# Reading a Helical Face: A Minibinder on a Streptomyces SRPBCC Protein

## The target site

The target was an SRPBCC family protein from Streptomyces, possibly only one domain of it. Proteins of this superfamily typically fold around a deep, largely nonpolar cavity. The binder was a minibinder of 75 residues, built from helices.

Target sequence: MSSLIQHYKIECSPEKIWLLLEDGRRYLAAVMGSAPAQISAEWPQTGSTAHHGVTIGPVRSSALTVVRHSLAPRELRMEVRAGSLGTLGLDLDVRPWGDAALVTVQEYPLSPQGLYSFAQSLPLMLLLRGRHRGVLFEAEQSQLTRVQP

Starting binder sequence: DEERIQELLMKLVEAMEDDEEEFEELYQELIRLAKKDPDSEERRYVEKVVKAIYAMRSGEDPEKAFFAFYASFLR

Every structure and every effect described here was computed with a structural model; the predictions are likely to hold, but none has been verified by experiment.

The site on the target is mostly helical. Leu115, Tyr116, Phe118, Ala119, Gln120, Leu122, Pro123, Leu126 and Leu127 offer a greasy, uneven surface, and Arg129, Arg131 and Arg133 add positive charge towards one end. Around it lie the chain start (Met1 to Leu4), the stretch from Ile56 to Val59, and Ser84 with Leu85.

Three binder helices met this surface in the starting model. On the first, Ile5, Leu9, Met10 and Val13 lay against nonpolar target residues, while Glu17 formed a salt bridge with target Arg133. The third placed Tyr45, Val49 and Ile53 along the target helix. The fourth brought Phe66, Phe67, Phe69 and Tyr70 to the loops and strands, with Glu63 paired to target Arg131. This starting design was the first incumbent.

## The first helix and its neighbours

Trial 1 made two substitutions on the binder's first helix, Leu9 to Trp and Met16 to Asp. Under this double variant, interaction with the target was predicted to be strongly disfavoured, and the incumbent stayed. Leu9 had rested on target Phe118 and Leu122, while Met16 only grazed Leu126 and Arg129. With both changes the model no longer settled on a trustworthy placement, so new contacts cannot be read. The bulk of Trp may have been too much for the space Leu9 filled, but Asp16 could equally be to blame.

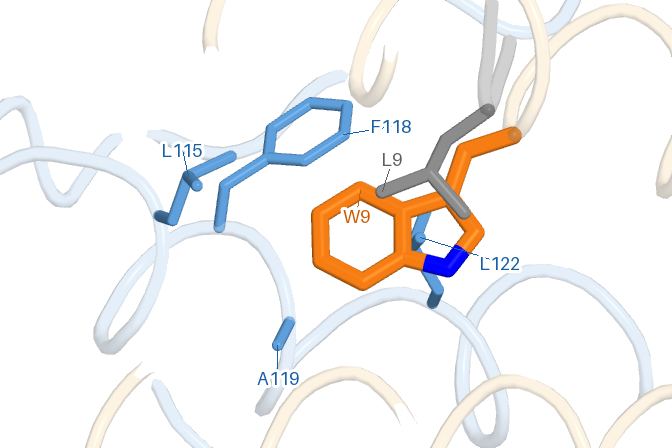
Close-up of Leu9 to Trp, with the old side chain in gray, the new one in orange, and target residues Leu115, Phe118, Ala119 and Leu122 in blue. These views use one predicted model apiece and draw its polar contacts as dashes; the text goes by what most predictions agree on, which may be fewer bonds.

Trial 2 combined Leu9 to Phe on the first helix with Ile53 to Val on the third. Against the target, the pair was predicted to be unfavorable, and neither change was kept. In the incumbent, Leu9 touched target Phe118 and Leu122, and Ile53 covered target Leu126. Again the modelled complex was too uncertain to give reliable contacts. Phe is larger than Leu and Val smaller than Ile, so a poorer fit at either place is a reasonable inference; the trial does not say which mattered.

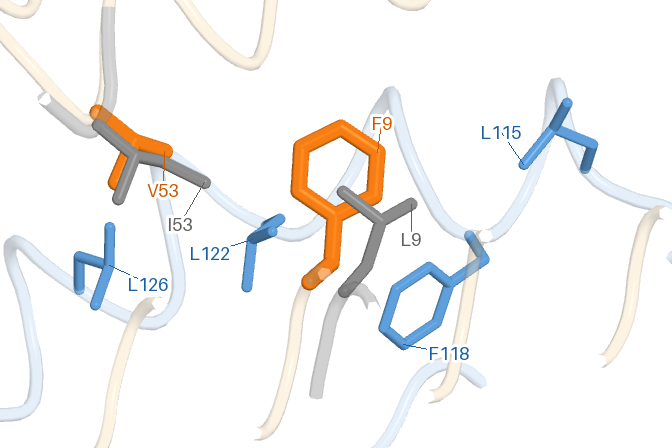
Close-up of Leu9 to Phe and Ile53 to Val, with target residues Leu115, Phe118, Leu122 and Leu126.

Trial 3 tested Ile5 to Met on the first helix and Phe67 to Leu on the fourth. The predicted call was that the pair did next to nothing to binding, so the incumbent was retained. Met5 still lay against target Leu115, as Ile5 had, and Leu67 still covered target Pro58, as Phe67 had. Elsewhere, binder Gln6 gained Leu115 while Val13 lost Leu126. Each substitution exchanged one nonpolar side chain for another, which probably explains the small effect.

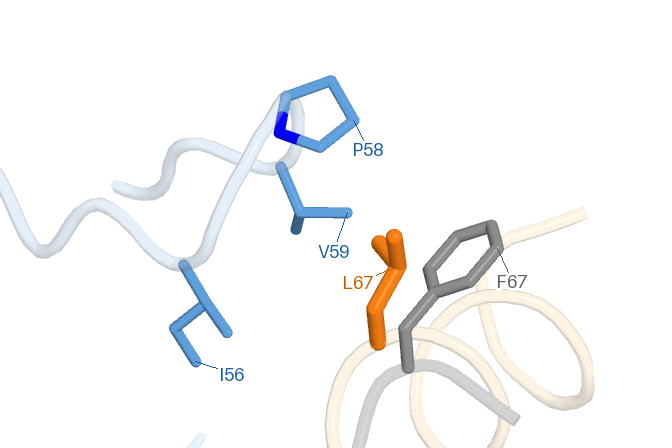
Close-up of Phe67 to Leu, with target residues Ile56, Pro58 and Val59.

Trial 4 introduced Met10 to Thr and Val13 to Asp, both on the first helix. The grip of this variant on the target was predicted to loosen, and the incumbent remained in place. Met10 had reached across target Ser2, Ser3, Leu4, Phe118 and Met125, and Val13 had sat against Leu4 and Leu126. No dependable pose emerged to show what replaced those contacts. A charged Asp facing two leucines is a likely cost, although the loss of the long Met10 side chain was not tested separately.

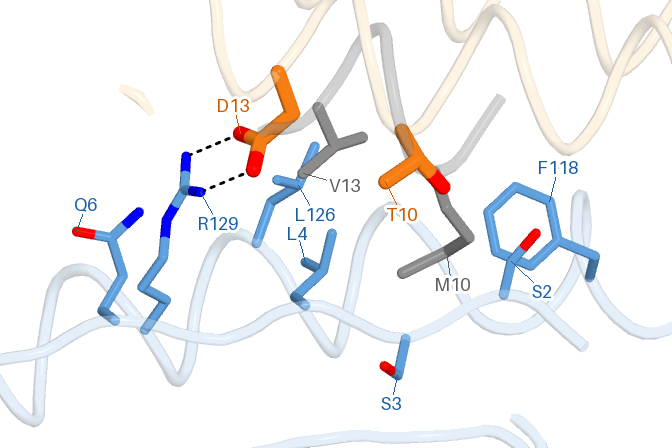
Close-up of Met10 to Thr and Val13 to Asp, with target residues Ser2, Ser3, Leu4, Gln6, Phe118, Leu126 and Arg129.

## The fourth helix, over the loops and strands

Trial 5 placed Phe66 to Asp and Phe73 to Ser on the fourth helix. In comparison to the incumbent, the binder carrying both showed a predicted loss of affinity for the target, and they were dropped. Phe66 had covered target Ile56, Pro123 and Leu127; Asp66 had no lasting contact with the target. Position 73 merely brushed target Tyr116 before and after. New contacts from binder Gln6, Phe67 and Leu74 did not make up the difference. The exchange of an aromatic ring for a charged group on a nonpolar patch is the likelier cause, though the two changes were not separated.

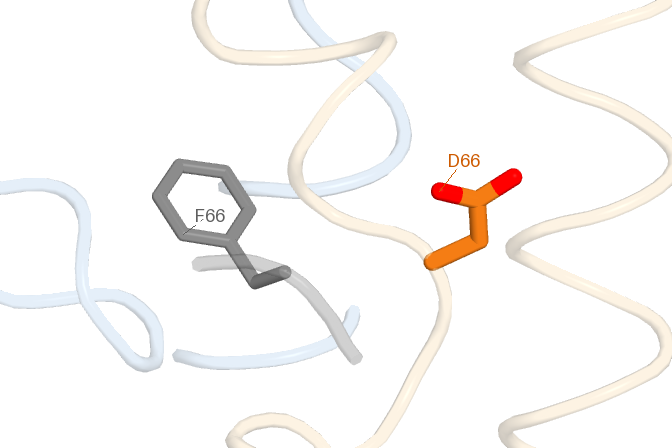
Close-up of Phe66 to Asp, with the old binder laid onto the new pose and no target residue close enough to be drawn.

Trial 6 paired Phe69 to Leu with Tyr70 to Arg, neighbours on the fourth helix. With these substitutions the binder was predicted to hold the target about as firmly as before, and the incumbent was unchanged. Leu69 kept the contact with target Pro123. Tyr70 had lain on target Val59 and Leu85; Arg70 kept Leu85, gave up Val59, and formed hydrogen bonds with the side chain and backbone of target Ser84. The polar contacts may have offset the lost nonpolar one.

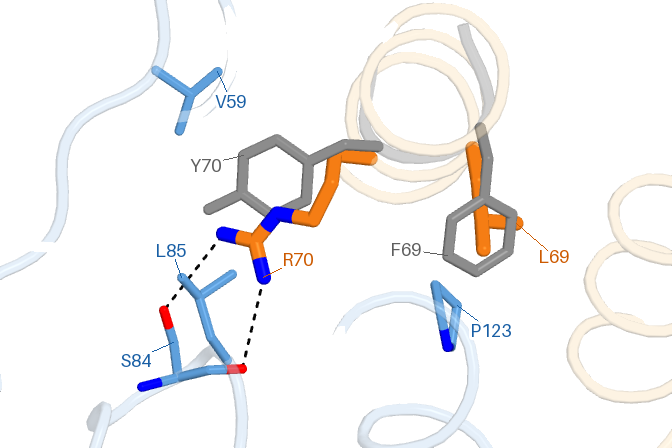
Close-up of Tyr70 to Arg and Phe69 to Leu, with target residues Val59, Ser84, Leu85 and Pro123.

Trial 7 joined Glu14 to Gly on the first helix with Phe67 to Met on the fourth. Under this variant, interaction with the target was predicted to be essentially unaffected, so neither substitution was adopted. Glu14 had only skimmed target Ser3, and Gly14 touched nothing consistently. Met67 kept target Pro58 and added Ile56 and Val59. The extra nonpolar contacts brought no predicted benefit, and the contacts alone do not explain why.

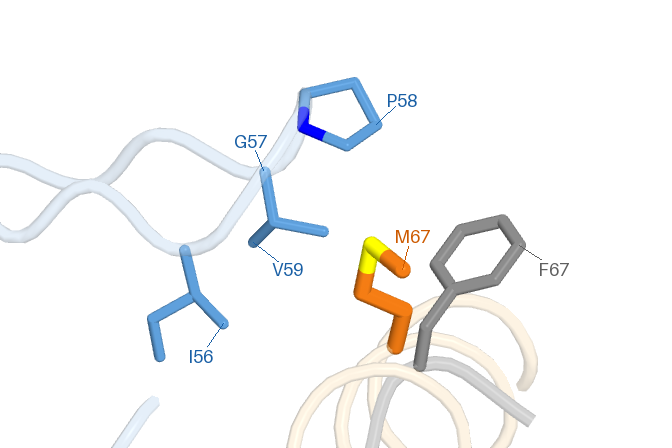
Close-up of Phe67 to Met, with target residues Ile56, Gly57, Pro58 and Val59.

Trial 8 again used Phe69 to Leu, this time with Tyr70 to Lys. Against the target, the pair had no appreciable predicted effect, and the incumbent carried on. Leu69 once more covered target Pro123. Lys70 kept Leu85 and made a hydrogen bond to the backbone of target Ser84, while losing Val59. Binder Phe66 gained Leu85, but the salt bridge between binder Glu17 and target Arg133 was lost. As with Arg, a long side chain with a polar end seems to have been an adequate stand-in for Tyr.

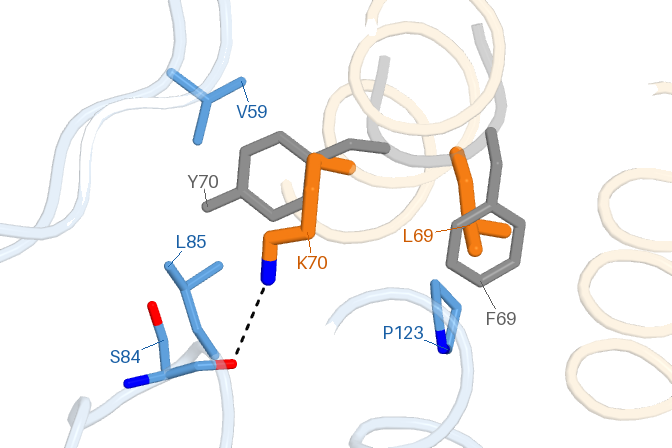
Close-up of Tyr70 to Lys and Phe69 to Leu, with target residues Val59, Ser84, Leu85 and Pro123.

## The third helix, over Tyr116 and Ala119

Trial 9 changed two aromatic residues to the same aliphatic one: Tyr45 to Ile on the third helix and Phe69 to Ile on the fourth. The predicted call was enhanced binding, and both substitutions entered the new incumbent. Ile45 met the same target residues as Tyr45, namely Tyr116, Ala119 and Gln120. Ile69, by contrast, hardly reached target Pro123, which Phe69 had covered. A compact nonpolar side chain may suit position 45 better, but the trial does not isolate that change.

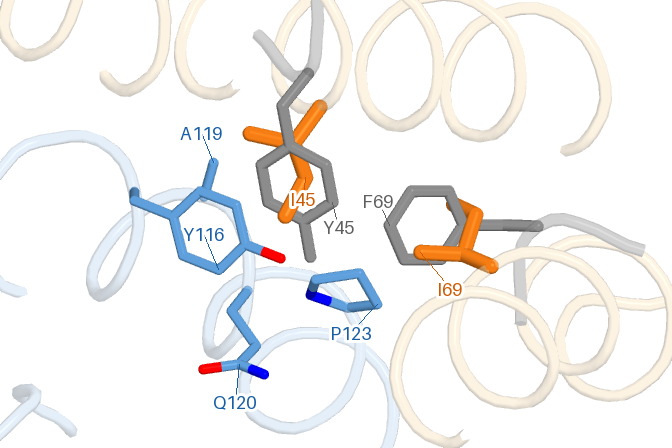
Close-up of Tyr45 to Ile and Phe69 to Ile, with target residues Tyr116, Ala119, Gln120 and Pro123.

Trial 10 returned to the first helix with Glu2 to Asp and Gln6 to Phe. The grip of the variant on the target was predicted neither to tighten nor to loosen noticeably, and the incumbent stood. Asp2 stayed against target Leu115. Phe6 exchanged Leu115 for Met1 and Ser2 while keeping Phe118. Other binder residues lost ground: Leu9 left Leu122, Met10 left Ser3, and Glu42 left Leu115. Those losses may have cancelled what the larger aromatic side chain gained.

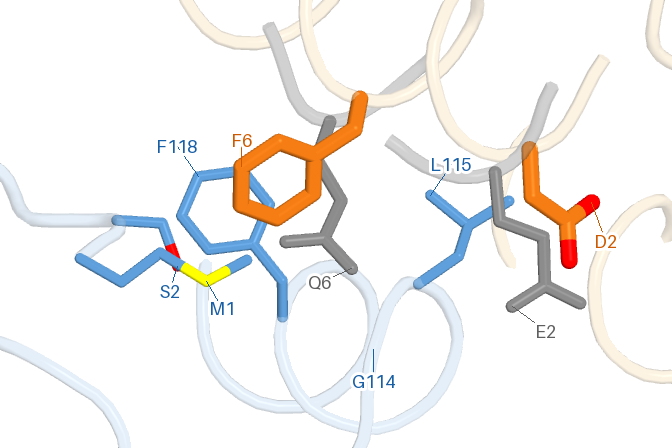
Close-up of Gln6 to Phe and Glu2 to Asp, with target residues Met1, Ser2, Gly114, Leu115 and Phe118.

Trial 11 combined Glu41 to Tyr on the third helix with Tyr70 to Ile on the fourth. In comparison to the incumbent, this binder showed a predicted loss of affinity for the target, and it was set aside. In the incumbent, Tyr70 touched target Ile56, Leu85, Pro123 and Leu124, with hydrogen bonds to the backbone of Gln120 and Leu124. Ile70 retained none of these and met only Val59. Glu41 had rested on target Tyr116, a contact Tyr41 did not keep. Ile cannot form side-chain hydrogen bonds, which plausibly contributed, but position 41 changed too.

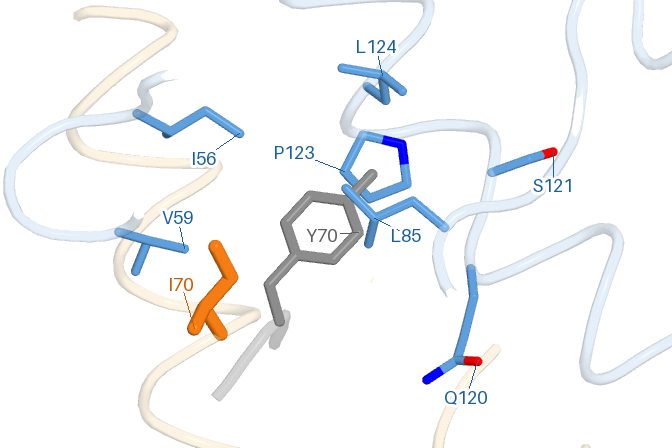
Close-up of Tyr70 to Ile, with target residues Ile56, Val59, Leu85, Gln120, Ser121, Pro123 and Leu124.

Trial 12 set Val49 to Tyr on the third helix beside Glu63 to Gln on the fourth. With both, the binder was predicted to hold the target far less firmly, and the incumbent was kept. Val49 had nestled against target Ala119 and Pro123. Glu63 had bonded to the backbone of target Gly57 and formed a salt bridge with Arg131. The model could not place the variant reliably. Tyr may be too large beside Ala119, but Gln63 also gave up the charge that paired with Arg131.

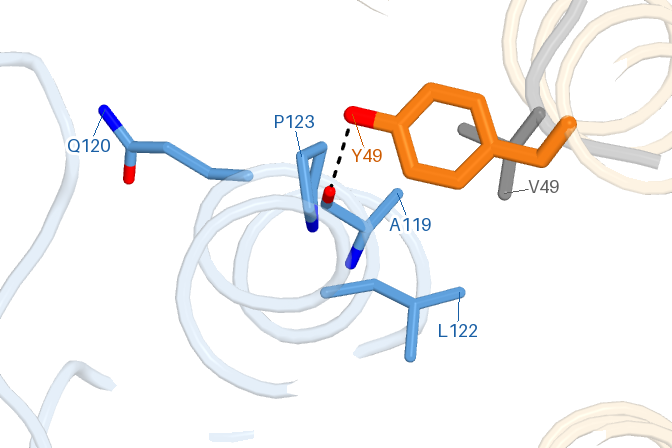
Close-up of Val49 to Tyr, with target residues Ala119, Gln120, Leu122 and Pro123.

Trial 13 made Glu2 to Asp again, now with Val13 to Met, both on the first helix. Under this variant, interaction with the target was predicted to be much the same, and the incumbent did not change. Asp2 still touched target Leu115. Met13 kept Leu4, Leu122 and Leu126 and added Met125. Small gains by binder Met10, Met16 and Val49 stood against the loss of Gln120 by Ile45. Position 13 remained nonpolar, which probably preserved its role.

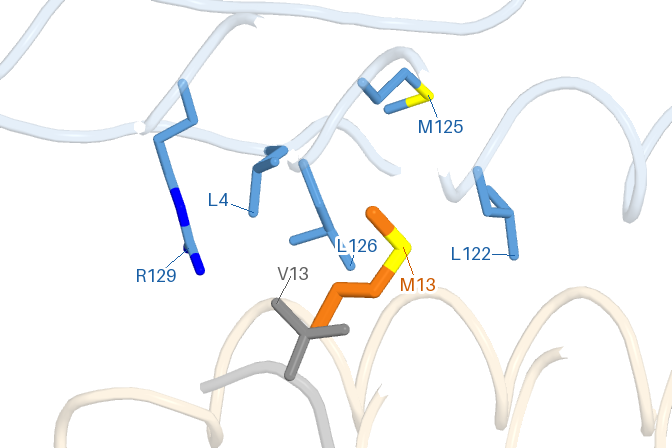
Close-up of Val13 to Met, with target residues Leu4, Leu122, Met125, Leu126 and Arg129.

Trial 14 tried Glu2 to Val on the first helix and Ile45 to Met on the third. Against the target, the combination was predicted to be unfavorable, and Glu2 and Ile45 were kept. Yet Val2 still lay on target Leu115, and Met45 still met Tyr116, Ala119 and Gln120. Binder Val49 and Glu63 even gained contacts, with Leu122 and Leu127. The contacts do not explain the decline, nor do they show which substitution caused it.

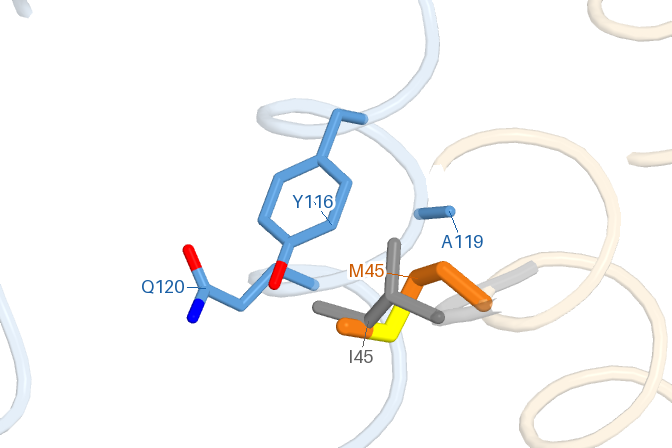
Close-up of Ile45 to Met, with target residues Tyr116, Ala119 and Gln120.

Trial 15 joined Glu42 to Val on the third helix with Ile69 to Phe on the fourth, the latter restoring the starting residue. The predicted call was enhanced binding, and both became part of the incumbent. Val42 touched target Leu115 and Tyr116, just as Glu42 had, while Phe69 regained the contact with Pro123 that Ile69 had barely made. Binder Leu9 and Met10 lost some contacts as Met16, Val49 and Ile53 gained others. Nonpolar side chains suit these nonpolar neighbours, although the share of each change is unknown.

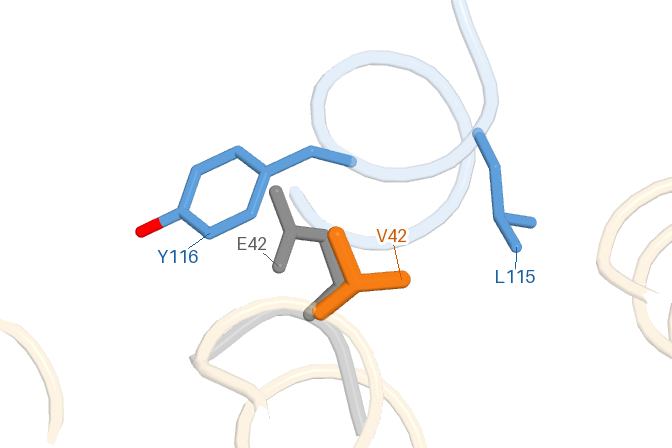
Close-up of Glu42 to Val, with target residues Leu115 and Tyr116.

## Where the first and third helices meet the target

Trial 16 brought Met10 to Thr on the first helix together with Val49 to Ser on the third. The grip of this variant on the target was predicted to tighten, and both substitutions were carried forward. Met10 by now touched only target Phe118, and Thr10 scarcely reached it. Ser49 kept target Ala119 and Pro123, lost Leu122, and made a hydrogen bond to the backbone of Ala119. That small polar side chain may account for the gain, but Thr10 arrived with it.

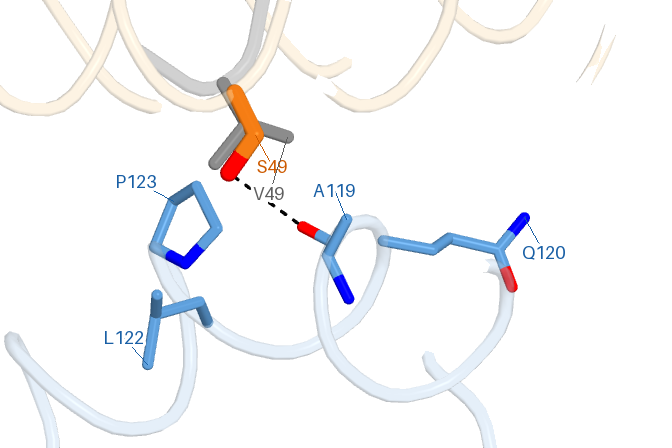
Close-up of Val49 to Ser, with target residues Ala119, Gln120, Leu122 and Pro123.

Trial 17 altered two first-helix positions, Gln6 to Glu and Glu14 to Asn. In comparison to the incumbent, the binder carrying them showed a large predicted loss of affinity for the target, and both were rejected. Gln6 had touched and hydrogen-bonded with target Ser2; Glu6 lay against Phe118 instead. Position 14 had no steady contact in either form. A negative charge beside an aromatic ring is a plausible handicap, though it may not explain so large a drop.

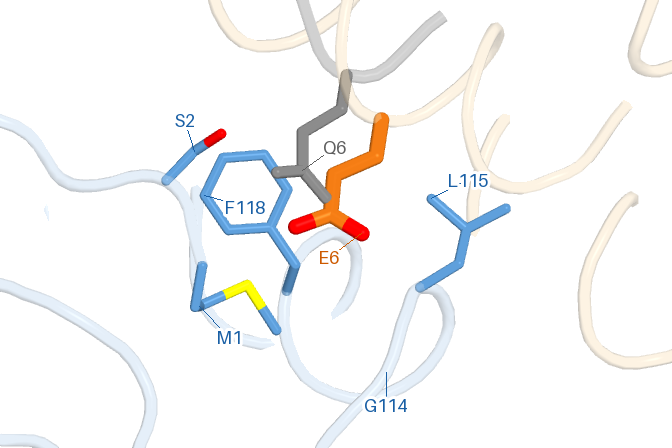
Close-up of Gln6 to Glu, with target residues Met1, Ser2, Gly114, Leu115 and Phe118.

Trial 18 shortened one side chain and enlarged another: Val13 to Ala on the first helix and Leu74 to Tyr in the loop at the chain's end. With these, the binder was predicted to hold the target more firmly, and both joined the incumbent. Val13 had covered target Leu4, Leu122 and Leu126. Ala13 gave up those contacts, while its backbone formed a hydrogen bond with target Arg129. Tyr74 only brushed Ser84, where Leu74 had touched nothing steadily. The new hydrogen bond may have helped, but the contributions cannot be divided.

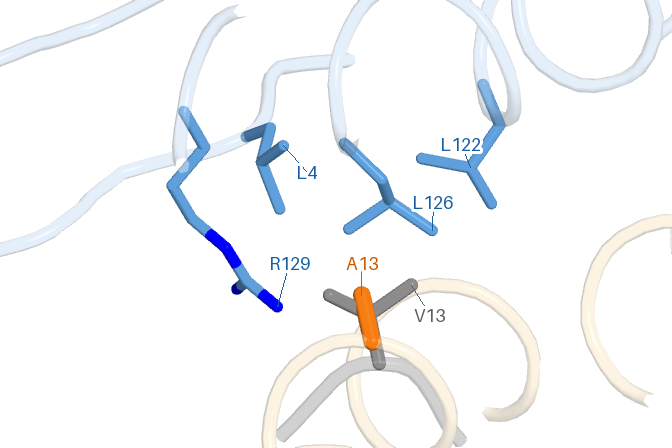
Close-up of Val13 to Ala, with target residues Leu4, Leu122, Leu126 and Arg129.

Trial 19 substituted Glu41 to Arg on the third helix and Pro62 to Leu at the fourth. Under this variant, interaction with the target was predicted to be strongly disfavoured, and the incumbent was left as it was. Glu41 had only grazed target Tyr116, and Arg41 made no steady contact. Position 62 merely brushed Leu127 in both forms. Binder Gln6 lost its hydrogen bond with Ser2, and Leu9 lost Phe118 and Ala119. These shifts lie away from the substitutions, and the contacts do not show how they arose.

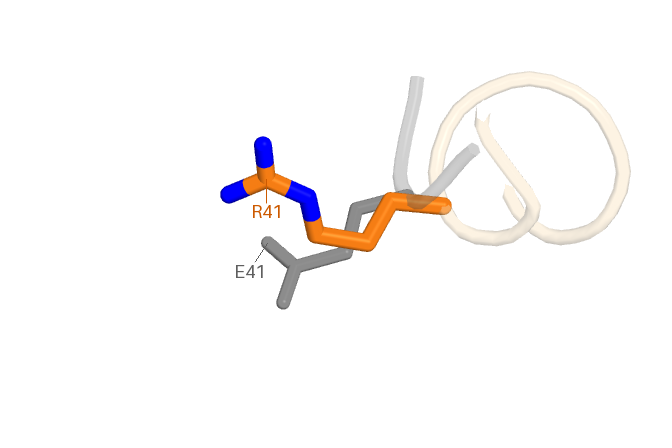
Close-up of Glu41 to Arg, with the old binder laid onto the new pose and no target residue close enough to be drawn.

## The final interface

The best design overall was the incumbent formed in trial 18. It differed from the start by Met10 to Thr, Val13 to Ala, Glu42 to Val, Tyr45 to Ile, Val49 to Ser and Leu74 to Tyr, and its predicted improvement over the start was large.

Final binder sequence: DEERIQELLTKLAEAMEDDEEEFEELYQELIRLAKKDPDSEVRRIVEKSVKAIYAMRSGEDPEKAFFAFYASFYR

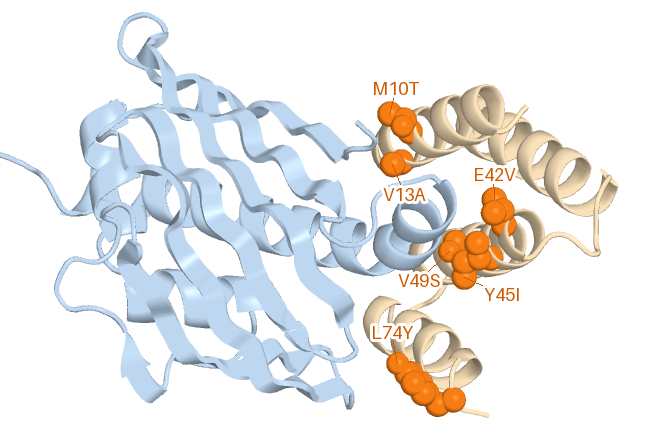
The whole final complex, with the target in pale blue, the binder in pale orange, and side chains that differ from the start as orange spheres.

## What this target wants from a binder

The predictions favor a nonpolar core with a few well-placed polar contacts. Phe66 anchors the fourth helix among target Ile56, Val59, Leu85, Pro123, Leu124 and Leu127, and a charge there is best avoided. Leu9 deserves to stay, since both pairs that gave it an aromatic ring fared badly. Position 67 accepted Phe, Leu or Met with little change, and 69 is best kept nonpolar.

On the third helix, the predictions favor Val at 42, Ile at 45 and a small residue at 49. Ser49 came with a gain and Tyr49 with a heavy loss, each alongside another change. Position 13 tolerated Met and Ala, whereas Asp appeared in a losing pair. Thr10 occurred in both a losing and a winning pair, so its own effect remains open.

Polar groups need particular partners. Glu17 and Glu63 match the target's arginines and are worth keeping. Gln6 can reach Ser2; Phe was tolerated there, but the pair containing Glu was much worse. Position 70 favors Tyr, Arg or Lys, which can reach polar groups while touching Leu85, over Ile. Finally, Glu41 and Pro62 should be changed cautiously: their contacts are slight, yet the pair that replaced both was predicted to do great harm.